# Shaping a minibinder for a DUF551 domain-containing protein

The target is a DUF551 domain-containing protein: MNHVRDRLKQYKDEYSKYGKYDGLYVADVLEMLEQLKDDLEQDEKENGWIPVGERMPDPDKYIAILLDNCDIPAIGRYTVDDEGGGTFRVGDQDESFLELNLFVNAWMPLPELYKED

The starting binder has 69 residues: SKKKLSRLFFRFFDIYDNLSSDSYKKFSRLMKDLTKLADDEKDPIIAAGIRKVAALMIEIFTLAVKKNN

Here is the predicted structure of the unmutated complex.
Amino acid sequence: MNHVRDRLKQYKDEYSKYGKYDGLYVADVLEMLEQLKDDLEQDEKENGWIPVGERMPDPDKYIAILLDNCDIPAIGRYTVDDEGGGTFRVGDQDESFLELNLFVNAWMPLPELYKED
Amino acid sequence: SKKKLSRLFFRFFDIYDNLSSDSYKKFSRLMKDLTKLADDEKDPIIAAGIRKVAALMIEIFTLAVKKNN
């Protein structure tokens, strides 16, 4: 998302313009970082990603999957075995992301693909 | 003290504004410099604040890398 980079550029320009490299208190730095963190977290929530620590998806539905340190989301499913153990699987395959040493961070329901009224 | 913190803060902006394959290395060095600044600080309230700055930067950098990649 490009608006986060725009916010940081704005902060950098503002401080360069006023010549305040020498005068930042710890409290001022904390306030600016907290605001930036809140903006980034709000943007992430508004994009519909659900952290796996918050809740798991219904099994056997196709979902978008966000992997740790990956640029592009994957498509997959959450499956639960007979003993109640769950894992995220790659696309329509039986291979899990865990077997590939890929760690699922979040998921999102896929948008309705065919939505004509 | 404020001068050193300001330089490290704007170093964070430079890393964030110019994300690249080198960003993890640059960020790791920034975290080391922030930790040293906190370790050298005689006022424990200010030292704790600097450590909180470092923790916030880690959270922000992680979010930004995920979104920008």
């Amino acid at each position: 998302m490009n608006h986060v980079r725009d916010r940081l550029k704005q902060y950098k320009d503002e401080y360069s313009k006023y010549g305040k490299y020498d005068g930042l208190y710890v409290a001022d730095v904390l306030e600016m970082l907290e605001q930036l963190k809140d903006d980034l977290e709000q943007d992430e929530k508004e994009n519909g990603w659900i952290p796996v620590g918050e809740r798991m998806p219904d099994p056997d539905k196709y979902i978008a999957i966000l992997l740790d340190n990956c640029d592009i989301p994957a498509i997959g499913r959450y499956t639960v075995d007979d003993e109640g153990g769950g894992t995220f699987r790659v696309g329509d395959q039986d291979e899990s992301f865990l077997e590939l040493n890929l760690f699922v961070n979040a998921w999102m329901p896929l948008p309705e693909l065919y939505k004509e009224d | 003290s404020k001068k050193k913190l300001s330089r490290l803060f704007f170093r964070f902006f430079d890393i964030y504004d110019n994300l690249s394959s080198d960003s993890y290395k640059k960020f790791s060095r920034l975290m080391k410099d922030l930790t040293k600044l906190a370790d050298d600080e005689k006022d424990p309230i200010i030292a704790a604040g600097i450590r909180k700055v470092a923790a916030l930067m880690i959270e922000i950098f992680t979010l930004a890398v995920k979104k920008n990649n």

Every structure and every verdict on binding here comes from a computed prediction, with nothing measured.

## The binder's first and third helices

Does L56H make a better, worse or equivalent binder? An equivalent one, by prediction. In the binder's third helix, L56 rests against target L33 and E34. Histidine keeps both, reaches target L30 and hydrogen-bonds to E34, but the extra contacts bring no clear benefit. The starting design remains the current lead.

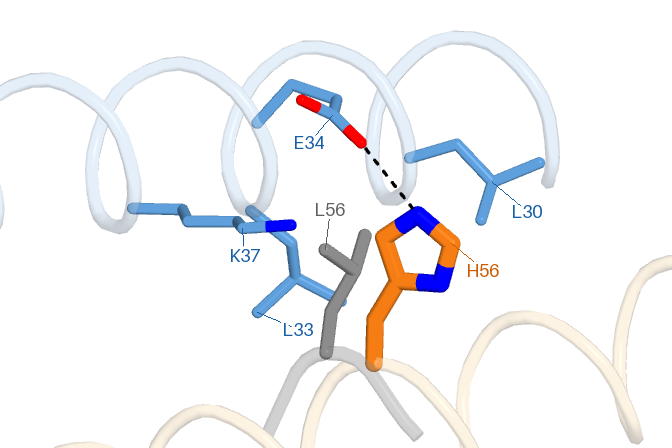
L56H beside target L30, L33, E34 and K37, with the old side chain gray, the new one orange and target residues blue. Only one of the repeated predictions is pictured each time, with dashes for its possible hydrogen bonds; the description keeps to bonds found in a majority of the models.

Does the F10A+D14P+I60V candidate lose affinity? Yes, predicted affinity is lost, and the candidate cannot be placed reliably. In the current lead, binder F10 meets target Y15 and Y21, D14 forms a salt bridge with target K12, and I60 lies against target L33, L36 and K37. Smaller side chains, a lost charge or proline disrupting the first helix could each be responsible.

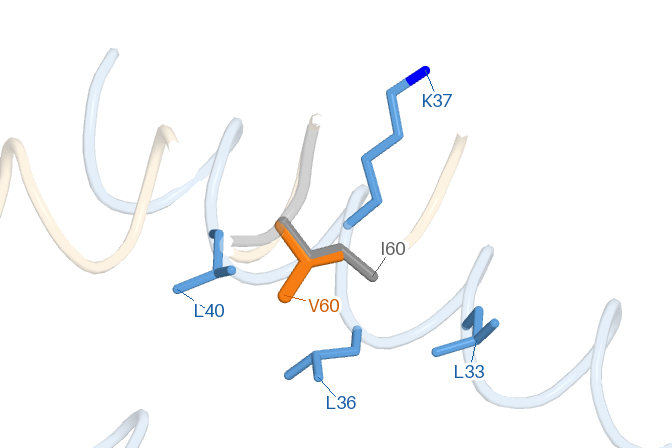
I60V near target L33, L36, K37 and L40, with the candidate laid onto the current lead's pose.

Should we expect V53L to leave binding intact, or change it? Change it, for the worse. Binder V53, in the third helix, nestles among target V29, L30 and L33. Leucine is also hydrophobic, yet gives no dependable complex, suggesting little room for a longer side chain.

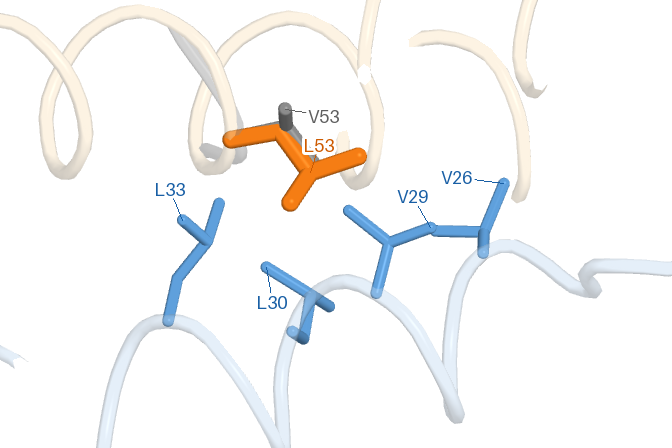
V53L overlaid on the current lead's pose, beside target V26, V29, L30 and L33.

Does the F10D candidate gain or lose affinity? It loses predicted affinity, and its position on the target becomes uncertain. Aspartate puts a short, charged group where the binder's phenyl ring meets target Y15 and Y21, probably a poor match for that aromatic patch.

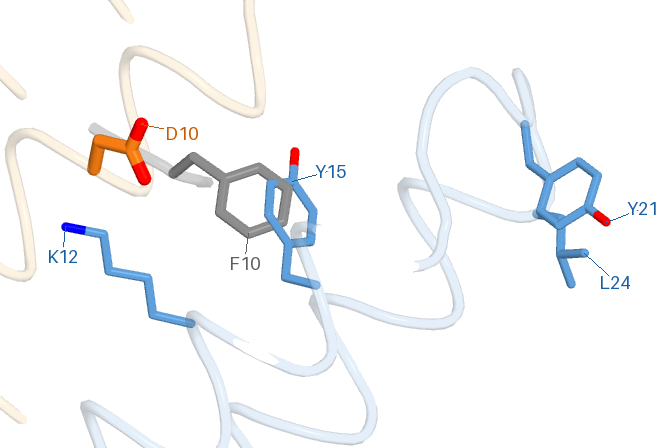
F10D with target K12, Y15, Y21 and L24.

Does F9Y+F13W make the binder bind better? No, it is predicted to bind worse. In the first helix, binder F9 contacts target L24, V29, M32 and L33, while F13 contacts target L8, Y11 and K12. No trustworthy arrangement emerges for the candidate. A buried hydroxyl or an oversized ring might be the cause, but their effects cannot be separated.

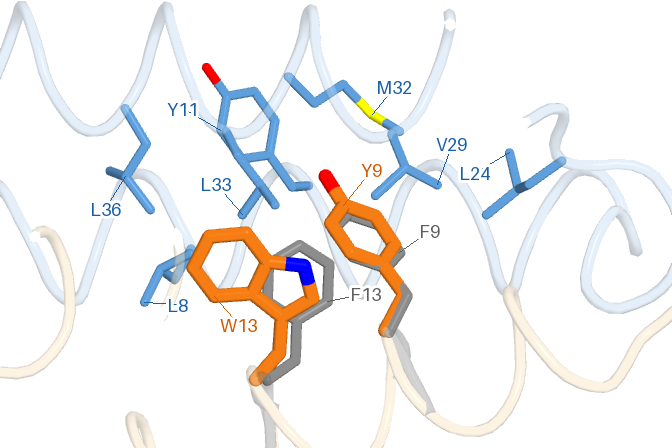
F9Y+F13W overlaid on the current lead's pose, among target L8, Y11, L24, V29, M32, L33 and L36.

Is K2I+F10M+F12Y better, worse or equivalent? Equivalent in predicted binding, so these first-helix replacements are not kept. Binder I2 still touches target Y25 but lacks lysine's hydrogen bond to it, M10 keeps target Y15 while losing Y21, and Y12 only grazes target L33. New contacts from binder S6 and F9 to target Y15 may compensate.

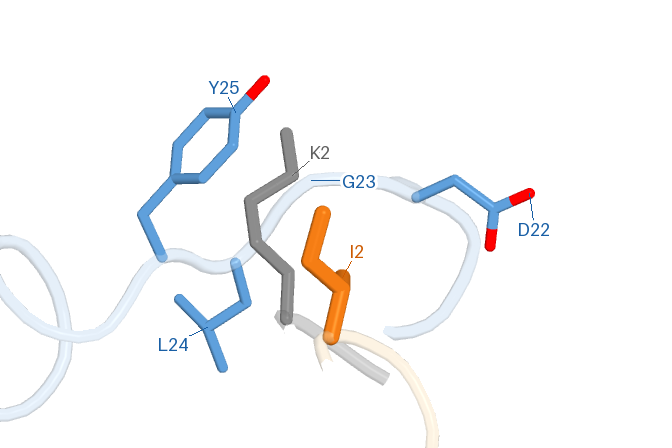
K2I beside target D22, G23, L24 and Y25.

Does the I60L candidate lose affinity? Yes, computed affinity falls, with no reliable bound structure. Leucine matches isoleucine in size but branches farther from the backbone, so the site formed by target L33, L36 and K37 seems sensitive to shape.

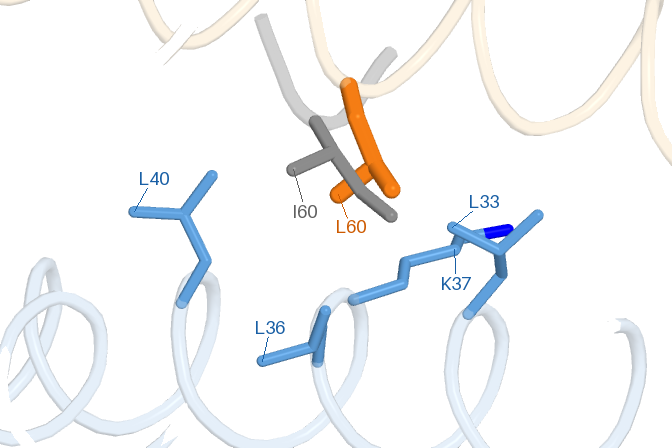
I60L with target L33, L36, K37 and L40.

Should L5F+D14L+G49W leave binding intact, or change it? The prediction is a change for the worse. Binder L5 sits against target V26 and V29, and G49, in the third helix, skims target V26 and L30. Two new rings could crowd this area, while D14L removes the charge that pairs with target K12. Without a credible complex, the cause stays open.

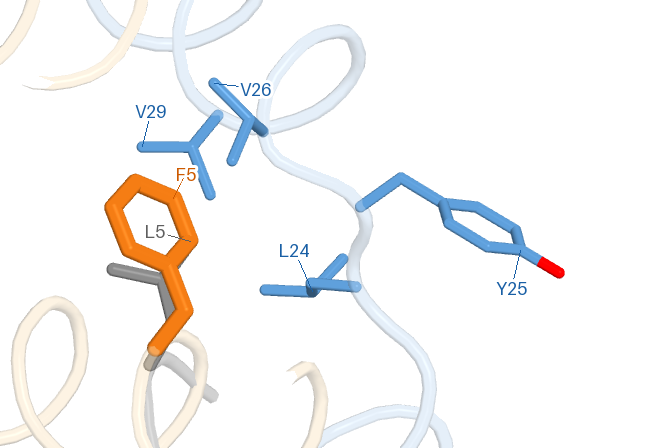
L5F near target L24, Y25, V26 and V29.

## Along the binder's first helix

Does F10W gain or lose affinity? Neither, as predicted affinity is about unchanged. Tryptophan retains target Y15 and Y21, adds K12 and L24, and hydrogen-bonds to the Y21 backbone. Taken with F10D, this suggests that a large, mostly nonpolar side chain suits the position and that phenylalanine is already enough.

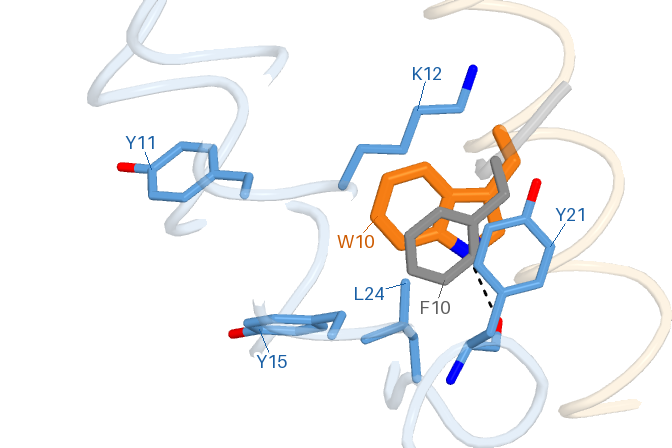
F10W among target Y11, K12, Y15, Y21 and L24.

Does D17E improve binding? No, modelled binding stays about the same. Binder D17 has a backbone hydrogen bond with target R5, which E17 only brushes, and binder D14 loses its salt bridge to target K12. Neither link appears essential. The starting design is still the current lead.

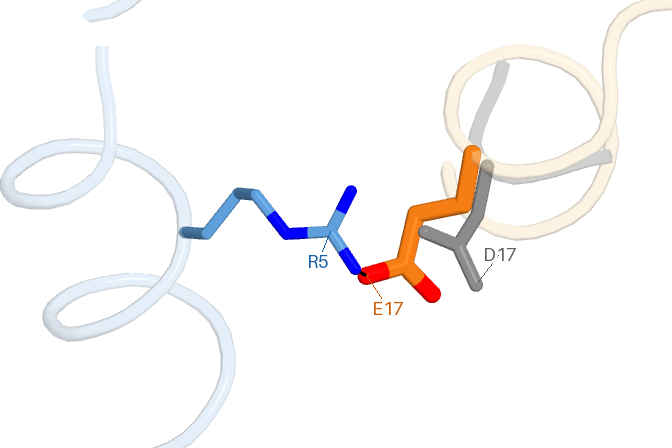
D17E near target R5, with the old binder laid onto the new pose.

Is K2N+Y16L a better, worse or equivalent binder? A better one in the prediction, and it becomes the current lead. Binder N2 gives up lysine's hydrogen bond to target Y25 but lies along the target loop at G23, L24 and Y25. Binder L16 loses tyrosine's contacts with target V4 and L8 and only skims L36. The contacts do not explain the gain, and neither replacement is tested alone.

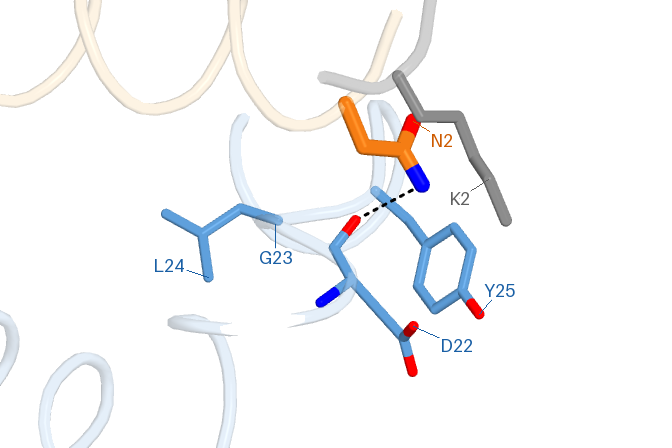
K2N beside target D22, G23, L24 and Y25.

Does adding F10M+K52A cost affinity? Yes, predicted affinity drops, and the pair is set aside. Binder M10 keeps target K12 and Y15 but loses L24, while A52, in the third helix, hardly reaches lysine's partner, target L30. F10M is tolerated in an earlier combination, which casts suspicion on K52A, though the backgrounds differ.

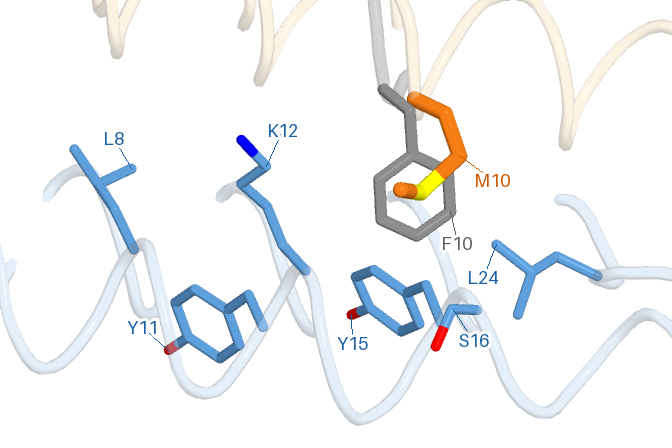
F10M with target L8, Y11, K12, Y15, S16 and L24.

Should we expect F13V to leave binding intact, or change it? Change it greatly for the better, by prediction, and it joins the current lead. Binder F13 presses against target L8, Y11 and L36, whereas valine touches L8 and K12. Elsewhere, binder A64 reaches target L40, binder E59 no longer sits near the like charge of target E41, and some hydrophobic contacts disappear. A smaller side chain may let the helices settle together more comfortably, consistent with the poorer showing of the candidate containing F13W.

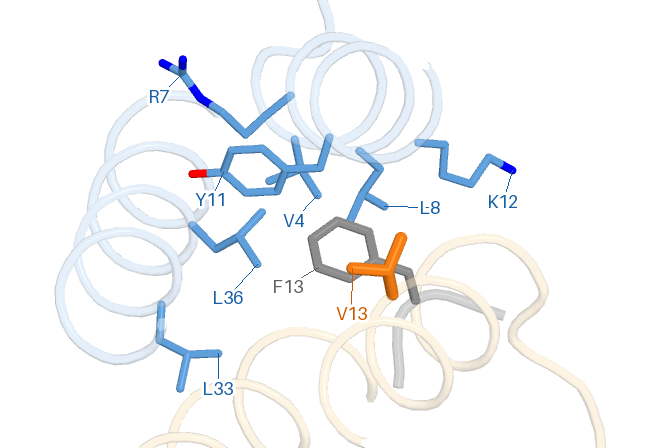
F13V amid target residues including L8, Y11, K12 and L36.

## The third helix and its far end

Does L56S gain or lose affinity? Neither, according to the prediction, so the current lead keeps leucine. Serine holds on to target L33 but loses E34, while binder K3 and S6 gain contacts with the target loop from Y21 to G23. As with histidine, the result suggests a tolerant position.

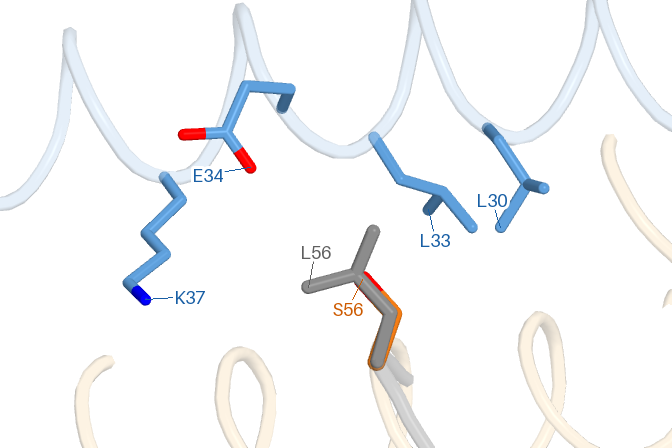
L56S beside target L30, L33, E34 and K37.

Does K67L make the binder bind better? Yes, predicted binding goes up, and the replacement is carried forward. At the end of the third helix, binder K67 trades a salt bridge with target D43 for leucine's contacts with target M1, L40 and E44. Binder L63 also meets target L40, and binder K66 pairs with target E44. Nonpolar coverage around L40 may be worth more than the old charge pair.

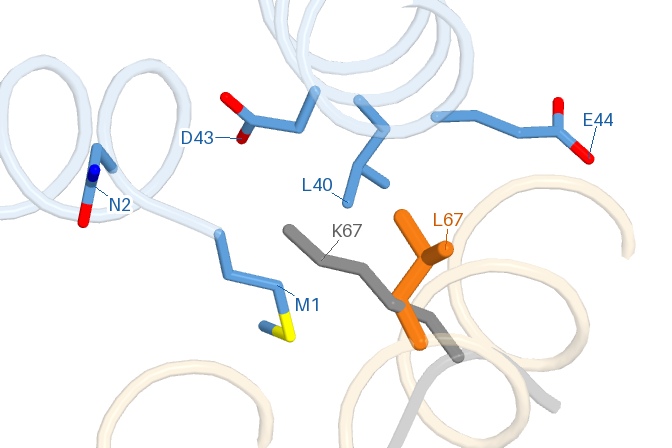
K67L with target M1, N2, L40, D43 and E44.

Is D17L+L63R+K66P better, worse or equivalent? Better in predicted binding, and all three are kept. Binder L17 exchanges aspartate's salt bridge with target K12 for packing against L8 and K12. Binder R63 keeps target L40 and forms a salt bridge with E44, despite the nearby positive charge of target K37. Binder P66 gives up lysine's bridge to that same glutamate and makes no lasting contact. No single replacement can take the credit.

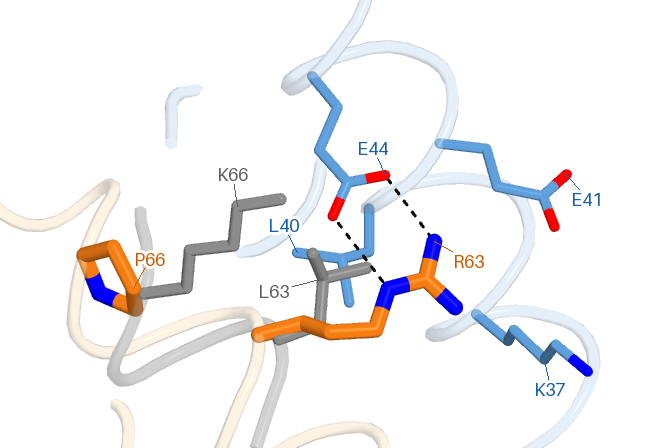
L63R+K66P near target K37, L40, E41 and E44.

## The whole interface

The best design overall carries K2N+F13V+Y16L+D17L+L63R+K66P+K67L. It is predicted to bind far better than the start, through a confidently modelled interface.

Its sequence is: SNKKLSRLFFRFVDILLNLSSDSYKKFSRLMKDLTKLADDEKDPIIAAGIRKVAALMIEIFTRAVPLNN

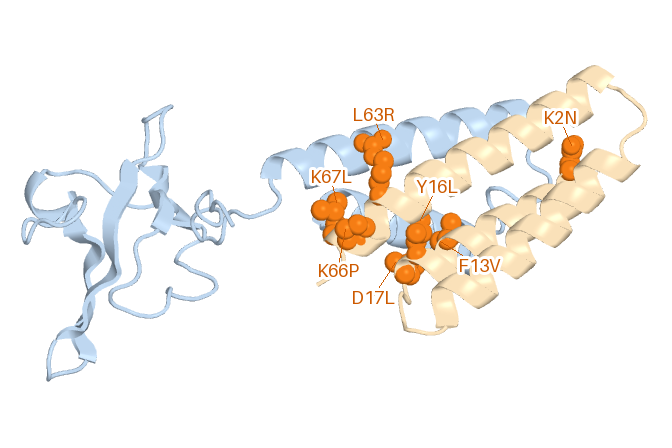
The final complex, with the target pale blue, the binder pale orange and side chains that differ from the start as orange spheres.

The predictions favor a hydrophobic face built from two binder helices. Binder L5, F9, V53 and I60 cover the target helix around V29 and L33, with valine preferred to leucine at 53 and isoleucine to leucine at 60. Binder position 10 suits a large nonpolar side chain against target Y15 and Y21. Position 13 does much better with compact valine than with phenylalanine, and joins binder L16 and L17 around target L8.

At the edges, the favored design sets binder N2 and S6 against the target loop, and pairs binder D14, E59 and R63 with target K12, K37 and E44, respectively. Leucine is preferred to lysine at binder position 67, while position 56 accepts varied chemistry.

The predictions argue against aspartate at binder position 10 and against even conservative swaps to leucine at 53 or 60. More tentatively, because the evidence comes from combined replacements, they discourage extra bulk at 5, 9 and 49, alanine at 52 and proline within the first helix.